# Designing a minibinder for a *Pararobbsia silviterrae* protein

The target is a C-type lysozyme inhibitor domain-containing protein from *Pararobbsia silviterrae*.

Target sequence: MRLAATDASAEPSAVVPVPVADVPVAPPPGGKRVSLTFPQLKVVSRSVVTYQCEGGRELGVAYLNTDNQQSFAIIRLDGRHLVFVNVLSGSGARYAADKYIWWTKGNDGNLYDLTQGENGPAVAKDCKAITR

Starting binder sequence: DIIKLSPDQVEYYASMIRRLQRKLDEKYGVEEDDEIFFSYLIALAQIRQRARRGKLSKDDIELLAAIAEQLENQ

Backbone model:
């Protein structure tokens, strides 16, 4: 746990304007481990739901809970993963990522782009969970 | 311990995070069963939001470097 002793950077970071990762950090020496589990947040449950959306699009959504009781939805869209954070909703479940909203009610879902307003076209519309 | 970022540093870290995200996107699908993959995605998303607000902790910077080492030394 480095939080209490975080800061060698307090003195070395005496307002050095260059990014730390750019110059003096050679890649960590080979024996150094990734031991920072609290910034990574441990995933304690996951499920994946496949949706079939209007126009024949399929959308895979991974729903994840972490050990700090946060809920996430991860959607792969156009070759990239978008990480959505669950937010409070009066109806259904809403997940937000930057300008996007993934909003589900039962087996239905829609993916919206907030920059298009509430009347803009959905990025993925009328998605239905595929059950087996 | 929070490090305030200049606009150039904000762009530097945004570019680094984008590069690391791309490597994850190329390596994994959403149905992947690798817990470390999801942990990296969540970490990058959270650090990105803090960087956009112009502030990163030393732990954020160290975690970025560790993720970069894992993804770019292959």
């Amino acid at each position: 746990m480095r939080l209490a002793a975080t800061d060698a950077s307090a003195e070395p970071s005496a307002v050095v304007p260059v990014p730390v990762a750019d110059v003096p950090v050679a890649p960590p020496p080979g024996g150094k481990r990734v031991s920072l589990t609290f910034p990574q947040l441990k995933v304690v449950s996951r499920s994946v739901v496949t949706y079939q959306c209007e126009g024949g699009r399929e959308l895979g959504v991974a729903y994840l809970n972490t050990d700090n009781q946060q809920s996430f939805a991860i959607i792969r869209l156009d070759g990239r993963h978008l990480v959505f954070v669950n937010v409070l909703s009066g109806s259904g479940a809403r997940y937000a990522a930057d300008k996007y909203i993934w909003w589900t009610k039962g087996n239905d879902g829609n993916l919206y782009d907030l920059t298009q307003g509430e009347n803009g076209p959905a990025v993925a519309k009328d998605c239905k969970a595929i059950t087996r | 311990d929070i490090i305030k970022l200049s606009p150039d540093q904000v762009e530097y870290y945004a570019s680094m995070i984008r590069r690391l995200q791309r490597k994850l996107d190329e390596k994994y699908g959403v149905e992947e069963d690798d817990e470390i993959f999801f942990s990296y995605l969540i970490a990058l998303a959270q650090i990105r939001q803090r960087a956009r607000r112009g502030k990163l902790s030393k732990d954020d910077i160290e975690l970025l470097a560790a993720i970069a080492e894992q993804l770019e030394n292959q």

All structures and binding outcomes here are computational predictions, and none has been measured.

## Helices 1 and 2 against the target's strands

Does binding survive the binder mutations D1→S, D25→N and I42→T intact? No, it is predicted to weaken sharply. In the starting binder, our working design, D1 has no steady partner, D25 in helix 1 hydrogen-bonds to target R76 and H81, and I42 in helix 2 rests against target L41 and F72. The variant cannot be placed reliably. Lost charge at 25 or lost hydrophobic bulk at 42 could each be responsible.

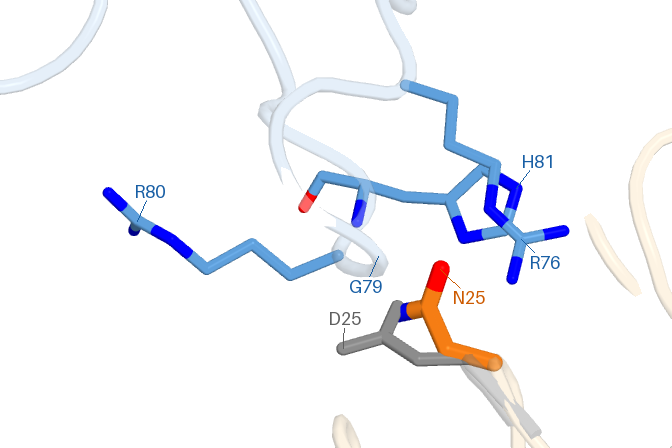
D25→N laid onto the earlier pose near target R76, R80 and H81, with the old side chain gray, the new one orange and target residues blue. Dashes in these pictures mark polar contacts in a single prediction; the text follows the consensus of the predictions, so the two can differ.

Would the D25→K variant outcompete the working design for the target? No, it is expected to lose badly. Aspartate accepts hydrogen bonds, here from both the backbone and side chain of target H81, and lies beside the target's positive R80. Lysine cannot accept those bonds and reverses the charge, which may be why no convincing complex emerges.

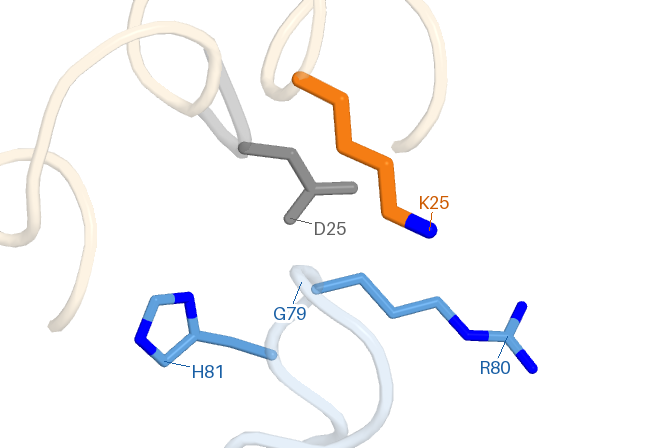
D25→K beside target G79, R80 and H81.

Is pairing Q21→L with F38→L good or bad for binding? Bad, the prediction says. Binder Q21 hydrogen-bonds to the backbone of target H81, while binder F38, in helix 2, covers target R46, A62, L64 and I74. Leucine offers neither a polar tip nor a broad ring. With the variant's placement uncertain, either loss could matter.

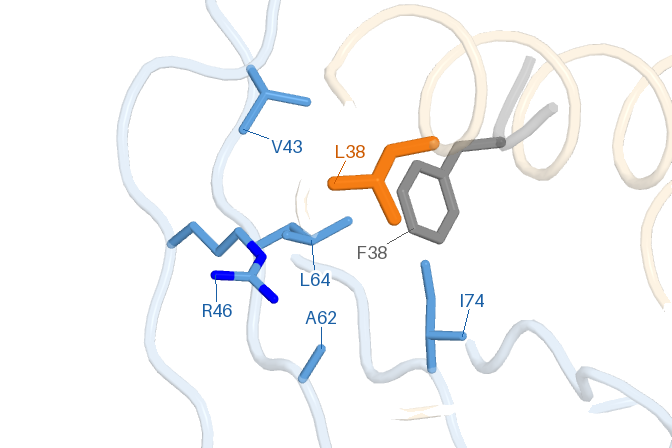
F38→L among target V43, R46, A62, L64 and I74.

Does L41→Q reduce the binder's affinity? Yes, predicted affinity falls steeply. This helix 2 leucine sits against target I74 and H81, and the glutamine variant has no well-defined binding position. A polar amide probably pays to shed water here without finding hydrogen bonds in return.

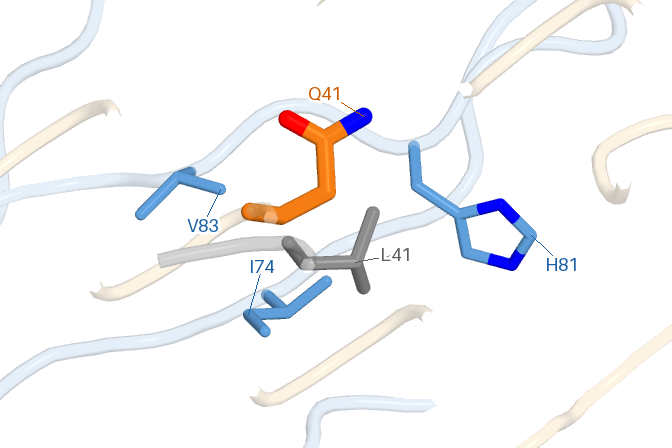
L41→Q beside target I74, H81 and V83.

Is D25→R affinity-enhancing, affinity-reducing or neutral? Strongly affinity-reducing, as computed. No dependable arrangement replaces the one in which aspartate bonds to target H81. Like lysine, arginine is long and positive, so it likely suits neither that hydrogen-bonding site nor the nearby target R76 and R80.

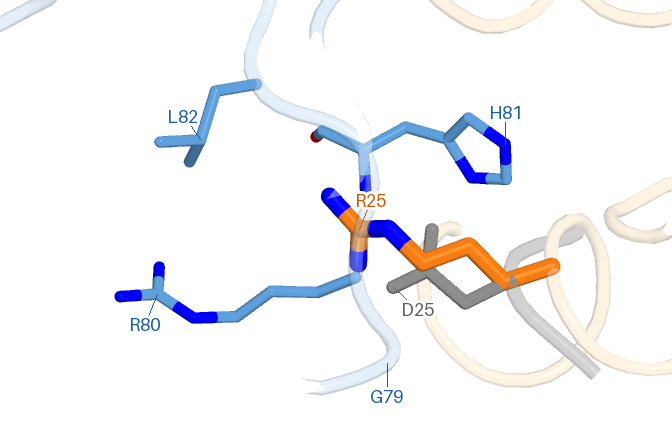
D25→R laid onto the earlier pose near target G79, R80, H81 and L82.

## Helix 3 and its neighbouring helices

Does binding survive E62→W intact? Yes, it is predicted to stay about the same. E62, in binder helix 3, has no steady target contact, whereas tryptophan reaches target P28. The binder shifts, and its V30 trades target A62 for R76. An extra contact evidently need not bring a net gain, and the mutation is not kept.

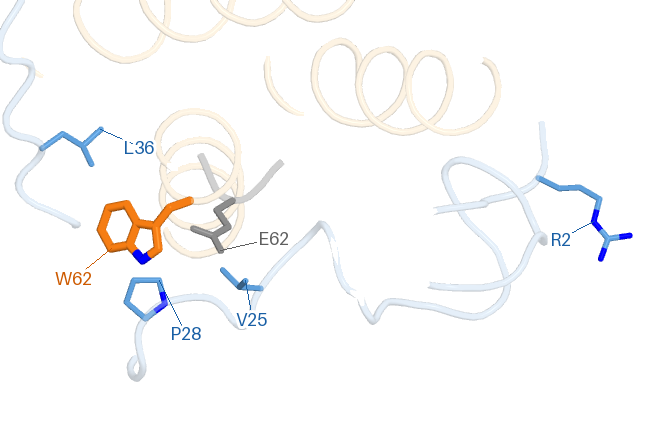
E62→W with target R2, V25, P28 and L36.

Would a variant with Y13→V, L41→Y and R52→K outcompete the working design? No, it is predicted to lose by a wide margin. Binder Y13 has no regular partner, L41 meets target I74 and H81, and R52 forms a salt bridge with target D98. Tyrosine may be too bulky at 41, but three mutations and no trustworthy structure leave the cause open.

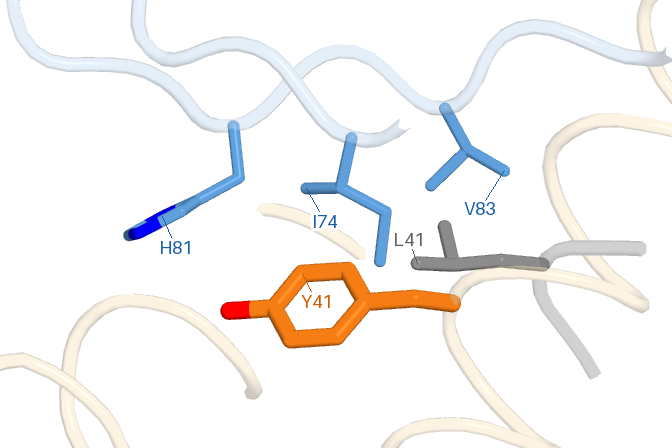
L41→Y beside target I74, H81 and V83.

Good or bad for binding: K58→R with L63→Y? Neither, by the prediction. Binder position 58 makes no lasting contact with either side chain. Further along helix 3, L63 touches target Q40, while tyrosine lies against target T37, F38 and P39 and hydrogen-bonds to the T37 backbone. The binder moves and its R48 loses a salt bridge to target D98, perhaps offsetting the gain. The working design stays.

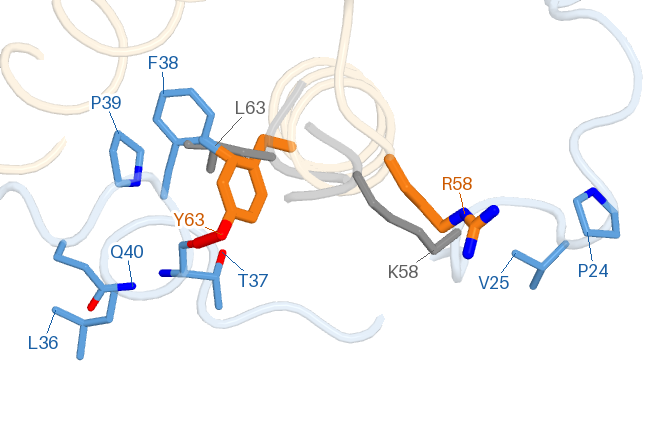
L63→Y and K58→R with target residues including T37, F38, P39 and Q40.

Does K58→S reduce affinity? No, modelled affinity seems steady. Neither lysine nor serine engages the target consistently, so this position probably contributes little. A shift brings binder I67 against target F38 without clear benefit, and the mutation is left behind.

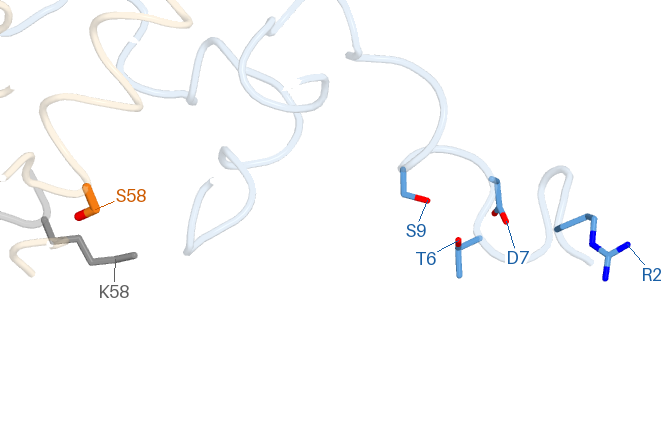
K58→S with target R2, T6, D7 and S9.

Do D25→S, I42→F and A66→V together enhance affinity, reduce it or leave it alone? They greatly reduce predicted affinity. Serine may be too short to reproduce aspartate's bonds to target H81, phenylalanine may crowd target L41 and F72, and valine adds bulk where alanine meets target V34. The variant yields no reliable complex to distinguish these possibilities.

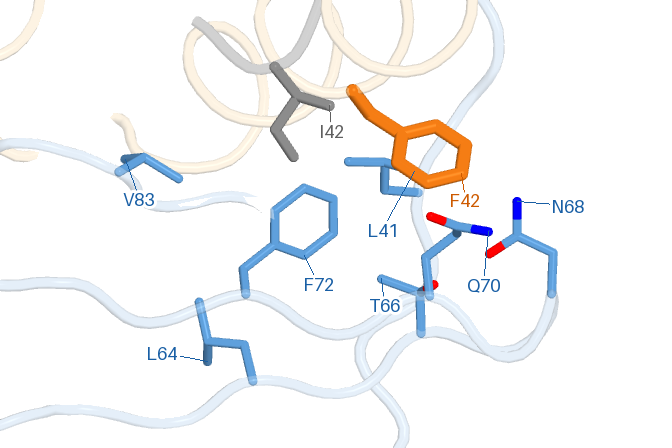
I42→F among target residues including L41, L64, F72 and V83.

Does binding survive Q70→E intact? Yes, and it is predicted to improve. Binder Q70, in helix 3, only grazes target V34, whereas glutamate settles against target R33. A negative side chain beside a positive arginine is a plausible reason for the gain. The binder also shifts, its A65 meeting target P27 and its V30 leaving target A62. This variant becomes the working design.

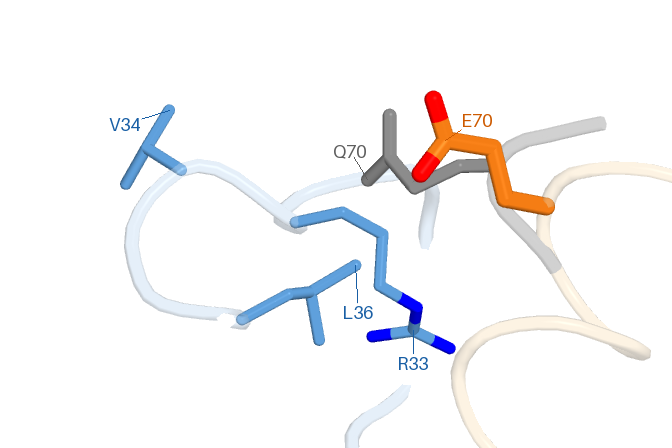
Q70→E beside target R33, V34 and L36.

Would the Q46→R variant outcompete this new working design? No, it is expected to lose. Binder Q46, in helix 2, brushes target L41, Q70 and F72, and arginine makes similarly faint contact with target Q40 and L41. The cost may lie elsewhere: as the binder moves, its E35 loses a salt bridge with target R46.

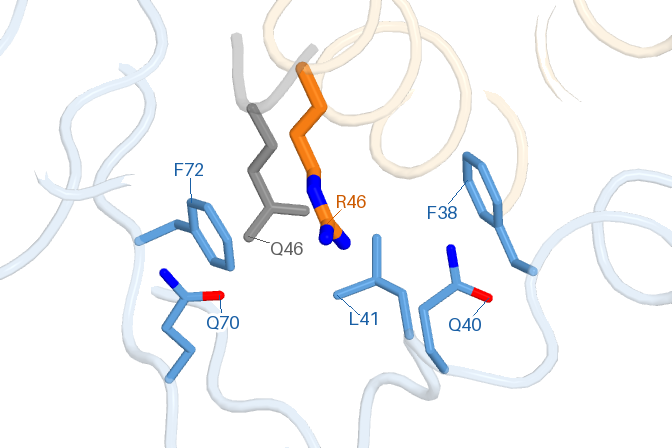
Q46→R with target F38, Q40, L41, Q70 and F72.

Are Q9→L, L63→S and A65→Y together good or bad for binding? Very bad, as modelled. In the working design, Q9 skims target P19, L63 now rests on target L36 and F38, and A65 meets target P27. Serine would give up hydrophobic surface, and tyrosine might not fit where alanine does. Both are guesses, since the variant's position on the target is unresolved.

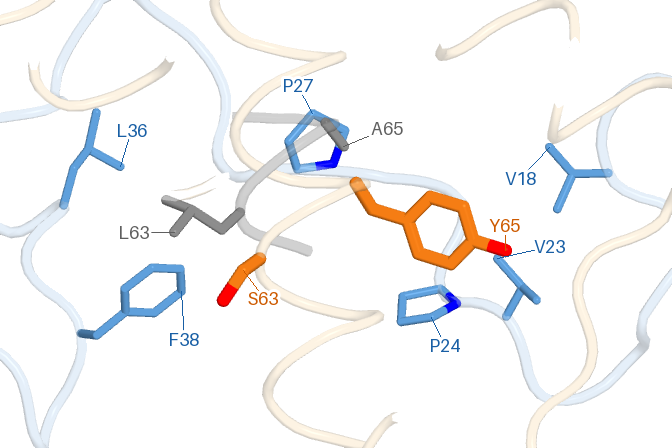
A65→Y and L63→S laid onto the earlier pose, with target residues including P27, L36 and F38.

## Helix 2 between the target's strands and loop

Does L41→M reduce affinity? Yes, computed affinity drops a long way. Methionine keeps leucine's contact with target H81 but exchanges target I74 for V83. The binder shifts, gaining some contacts while its Q21 loses the hydrogen bond to target H81 and its F38 leaves target R46. Since both methionine and glutamine fare poorly, leucine's branched shape seems to matter as well as its hydrophobicity.

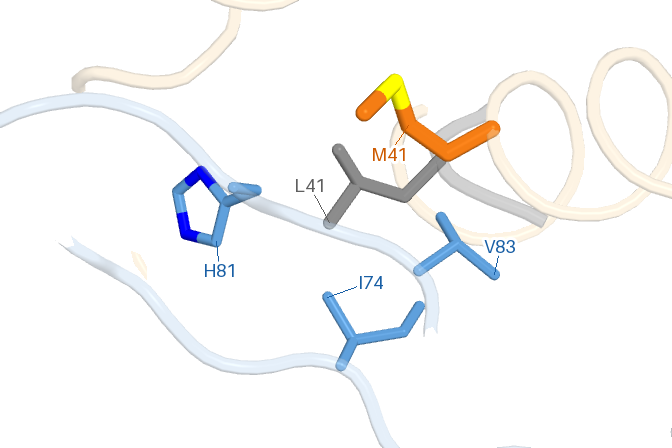
L41→M beside target I74, H81 and V83.

Is the combination of K27→R, S39→I and Y40→F affinity-enhancing, affinity-reducing or neutral? Strongly affinity-enhancing, in the prediction. Binder S39 hardly reaches target V43, while isoleucine presses against both V43 and F38 in the target's loop. The ring at binder position 40 moves from target L36 to F38, and position 27 has no steady contact before or after. Binder V30 also gains target V48, A62 and I74. Better hydrophobic coverage is a likely explanation, though this step isolates no single mutation. All three enter the working design.

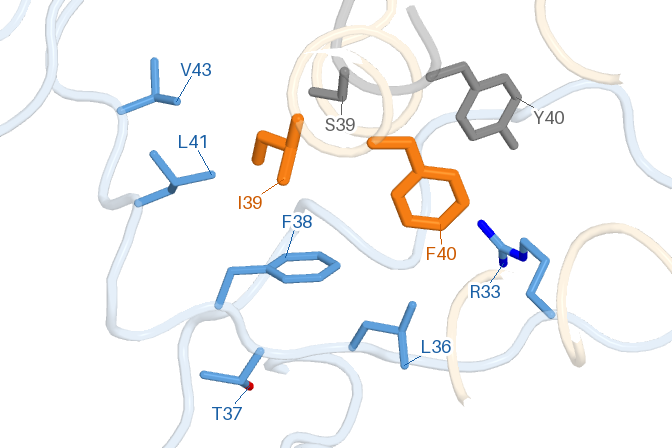
S39→I and Y40→F with target residues including L36, F38, L41 and V43.

Does binding survive F40→A and L63→Y intact? Yes, and predicted binding improves. Alanine gives up phenylalanine's contact with target F38, but tyrosine at 63 keeps leucine's hold on that residue and adds target T37. Binder E70 also gains target L36. L63→Y brought no net benefit earlier alongside K58→R, so its value may depend on its surroundings, or the alanine may itself help. Both mutations are carried forward.

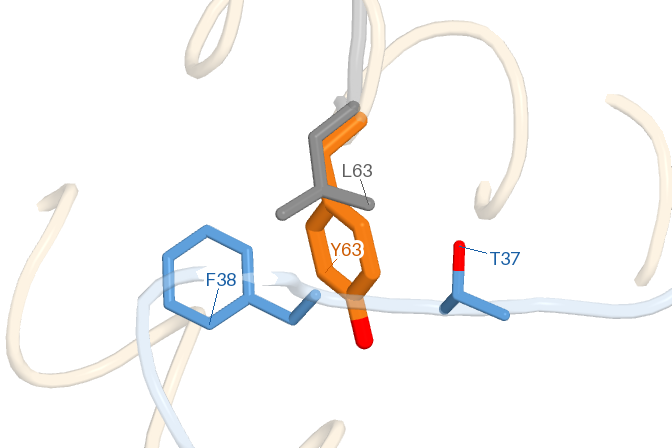
L63→Y beside target T37 and F38, with the old binder laid onto the new pose.

Would a variant with R18→E, I36→G and F38→L outcompete the working design? No, it is predicted to lose. Binder position 18, previously unengaged, gains a salt bridge with target R80, although binder R48 ends up near that same positive charge. Glycine gives up isoleucine's contact with target L36, only skimming V34, and may loosen helix 2. Leucine at 38 keeps target A62, L64 and I74 but loses R46 and V48. These costs seem to outweigh the new ion pair.

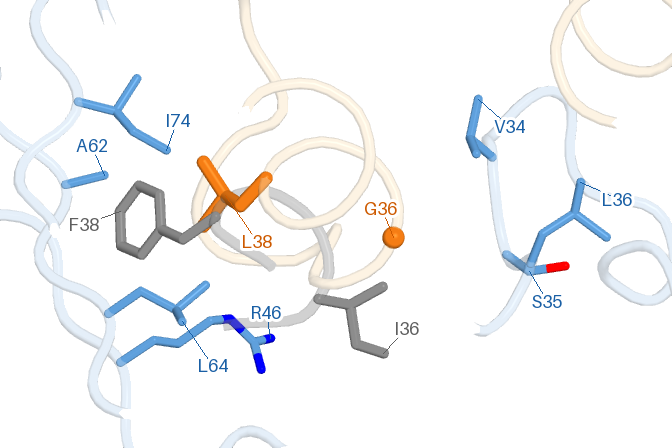
F38→L and I36→G with target residues including L36, R46, A62, L64 and I74.

Good or bad for binding: D33→L, L41→A and E62→T? Very bad, the calculation suggests. D33, in the binder's loop, forms a salt bridge with target R46 and touches V48, whereas uncharged leucine makes only glancing contacts. Alanine at 41 scarcely reaches target I74 and V83, where leucine sat against I74 and H81. Position 62 stays unengaged. The shifted binder also loses its E35 salt bridge and Q21 hydrogen bond, so the damage appears to spread beyond the mutated sites.

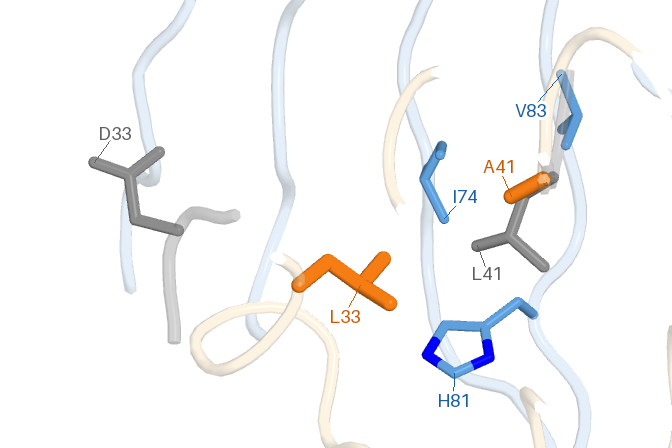
D33→L and L41→A with target I74, H81 and V83, the old binder laid onto the new pose.

Does A43→I reduce affinity? Yes, predicted affinity decreases. This helix 2 alanine already touches target F38, and isoleucine adds target L41. The binder shifts, gaining contacts through its I39 and I67, but its V30, I47 and Y63 lose target V48, F38 and T37, respectively. A small side chain here may let the surrounding surface fit more closely.

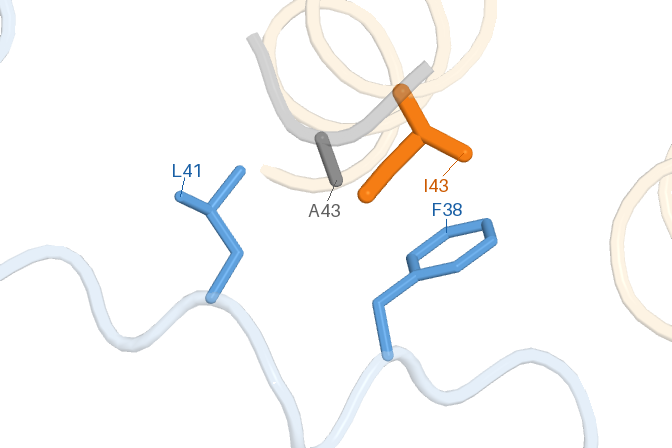
A43→I beside target F38 and L41.

## The whole interface

The best design overall comes from the F40→A and L63→Y step. Relative to the start it carries K27→R, S39→I, Y40→A, L63→Y and Q70→E, and it is predicted to bind far better, with a confidently modelled interface.

Its sequence: DIIKLSPDQVEYYASMIRRLQRKLDERYGVEEDDEIFFIALIALAQIRQRARRGKLSKDDIEYLAAIAEELENQ

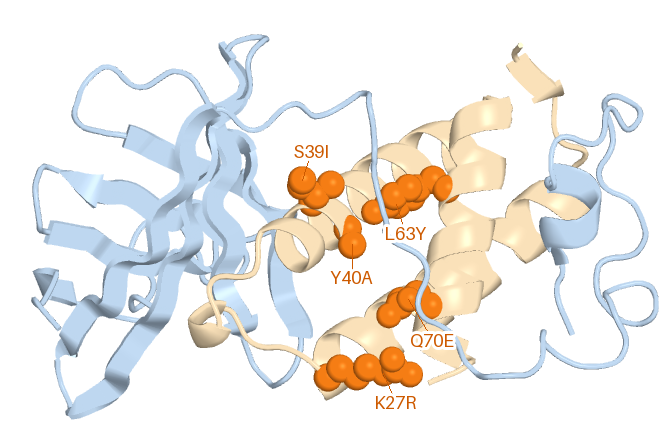
The final complex, with the target pale blue, the binder pale orange and side chains that differ from the start as orange spheres.

Against the target's strands, the predictions favor a hydrophobic core of binder V30, F38, L41 and I42, all touching target I74. The evidence is clearest for leucine at 41, where even methionine is costly. Phenylalanine at 38 and isoleucine at 42 look worth keeping, though they change only alongside other mutations.

Around that core, they favor matched polar groups: aspartate at 25 and glutamine at 21 to hydrogen-bond with target H81, acids at 33 and 35 for target R46, and glutamate at 70 for target R33. Of these, single mutations directly support 25 and 70. Along the target's loop from L36 to V43, the favored binder combines isoleucine at 39 and tyrosine at 63 with small alanines at 40 and 43.

The predictions argue against positive charge at binder position 25, arginine at 46, a polar or reshaped side chain at 41, and isoleucine's extra bulk at 43. They favor extending contact along the target's loop while preserving the core and the hydrogen bonds to target H81.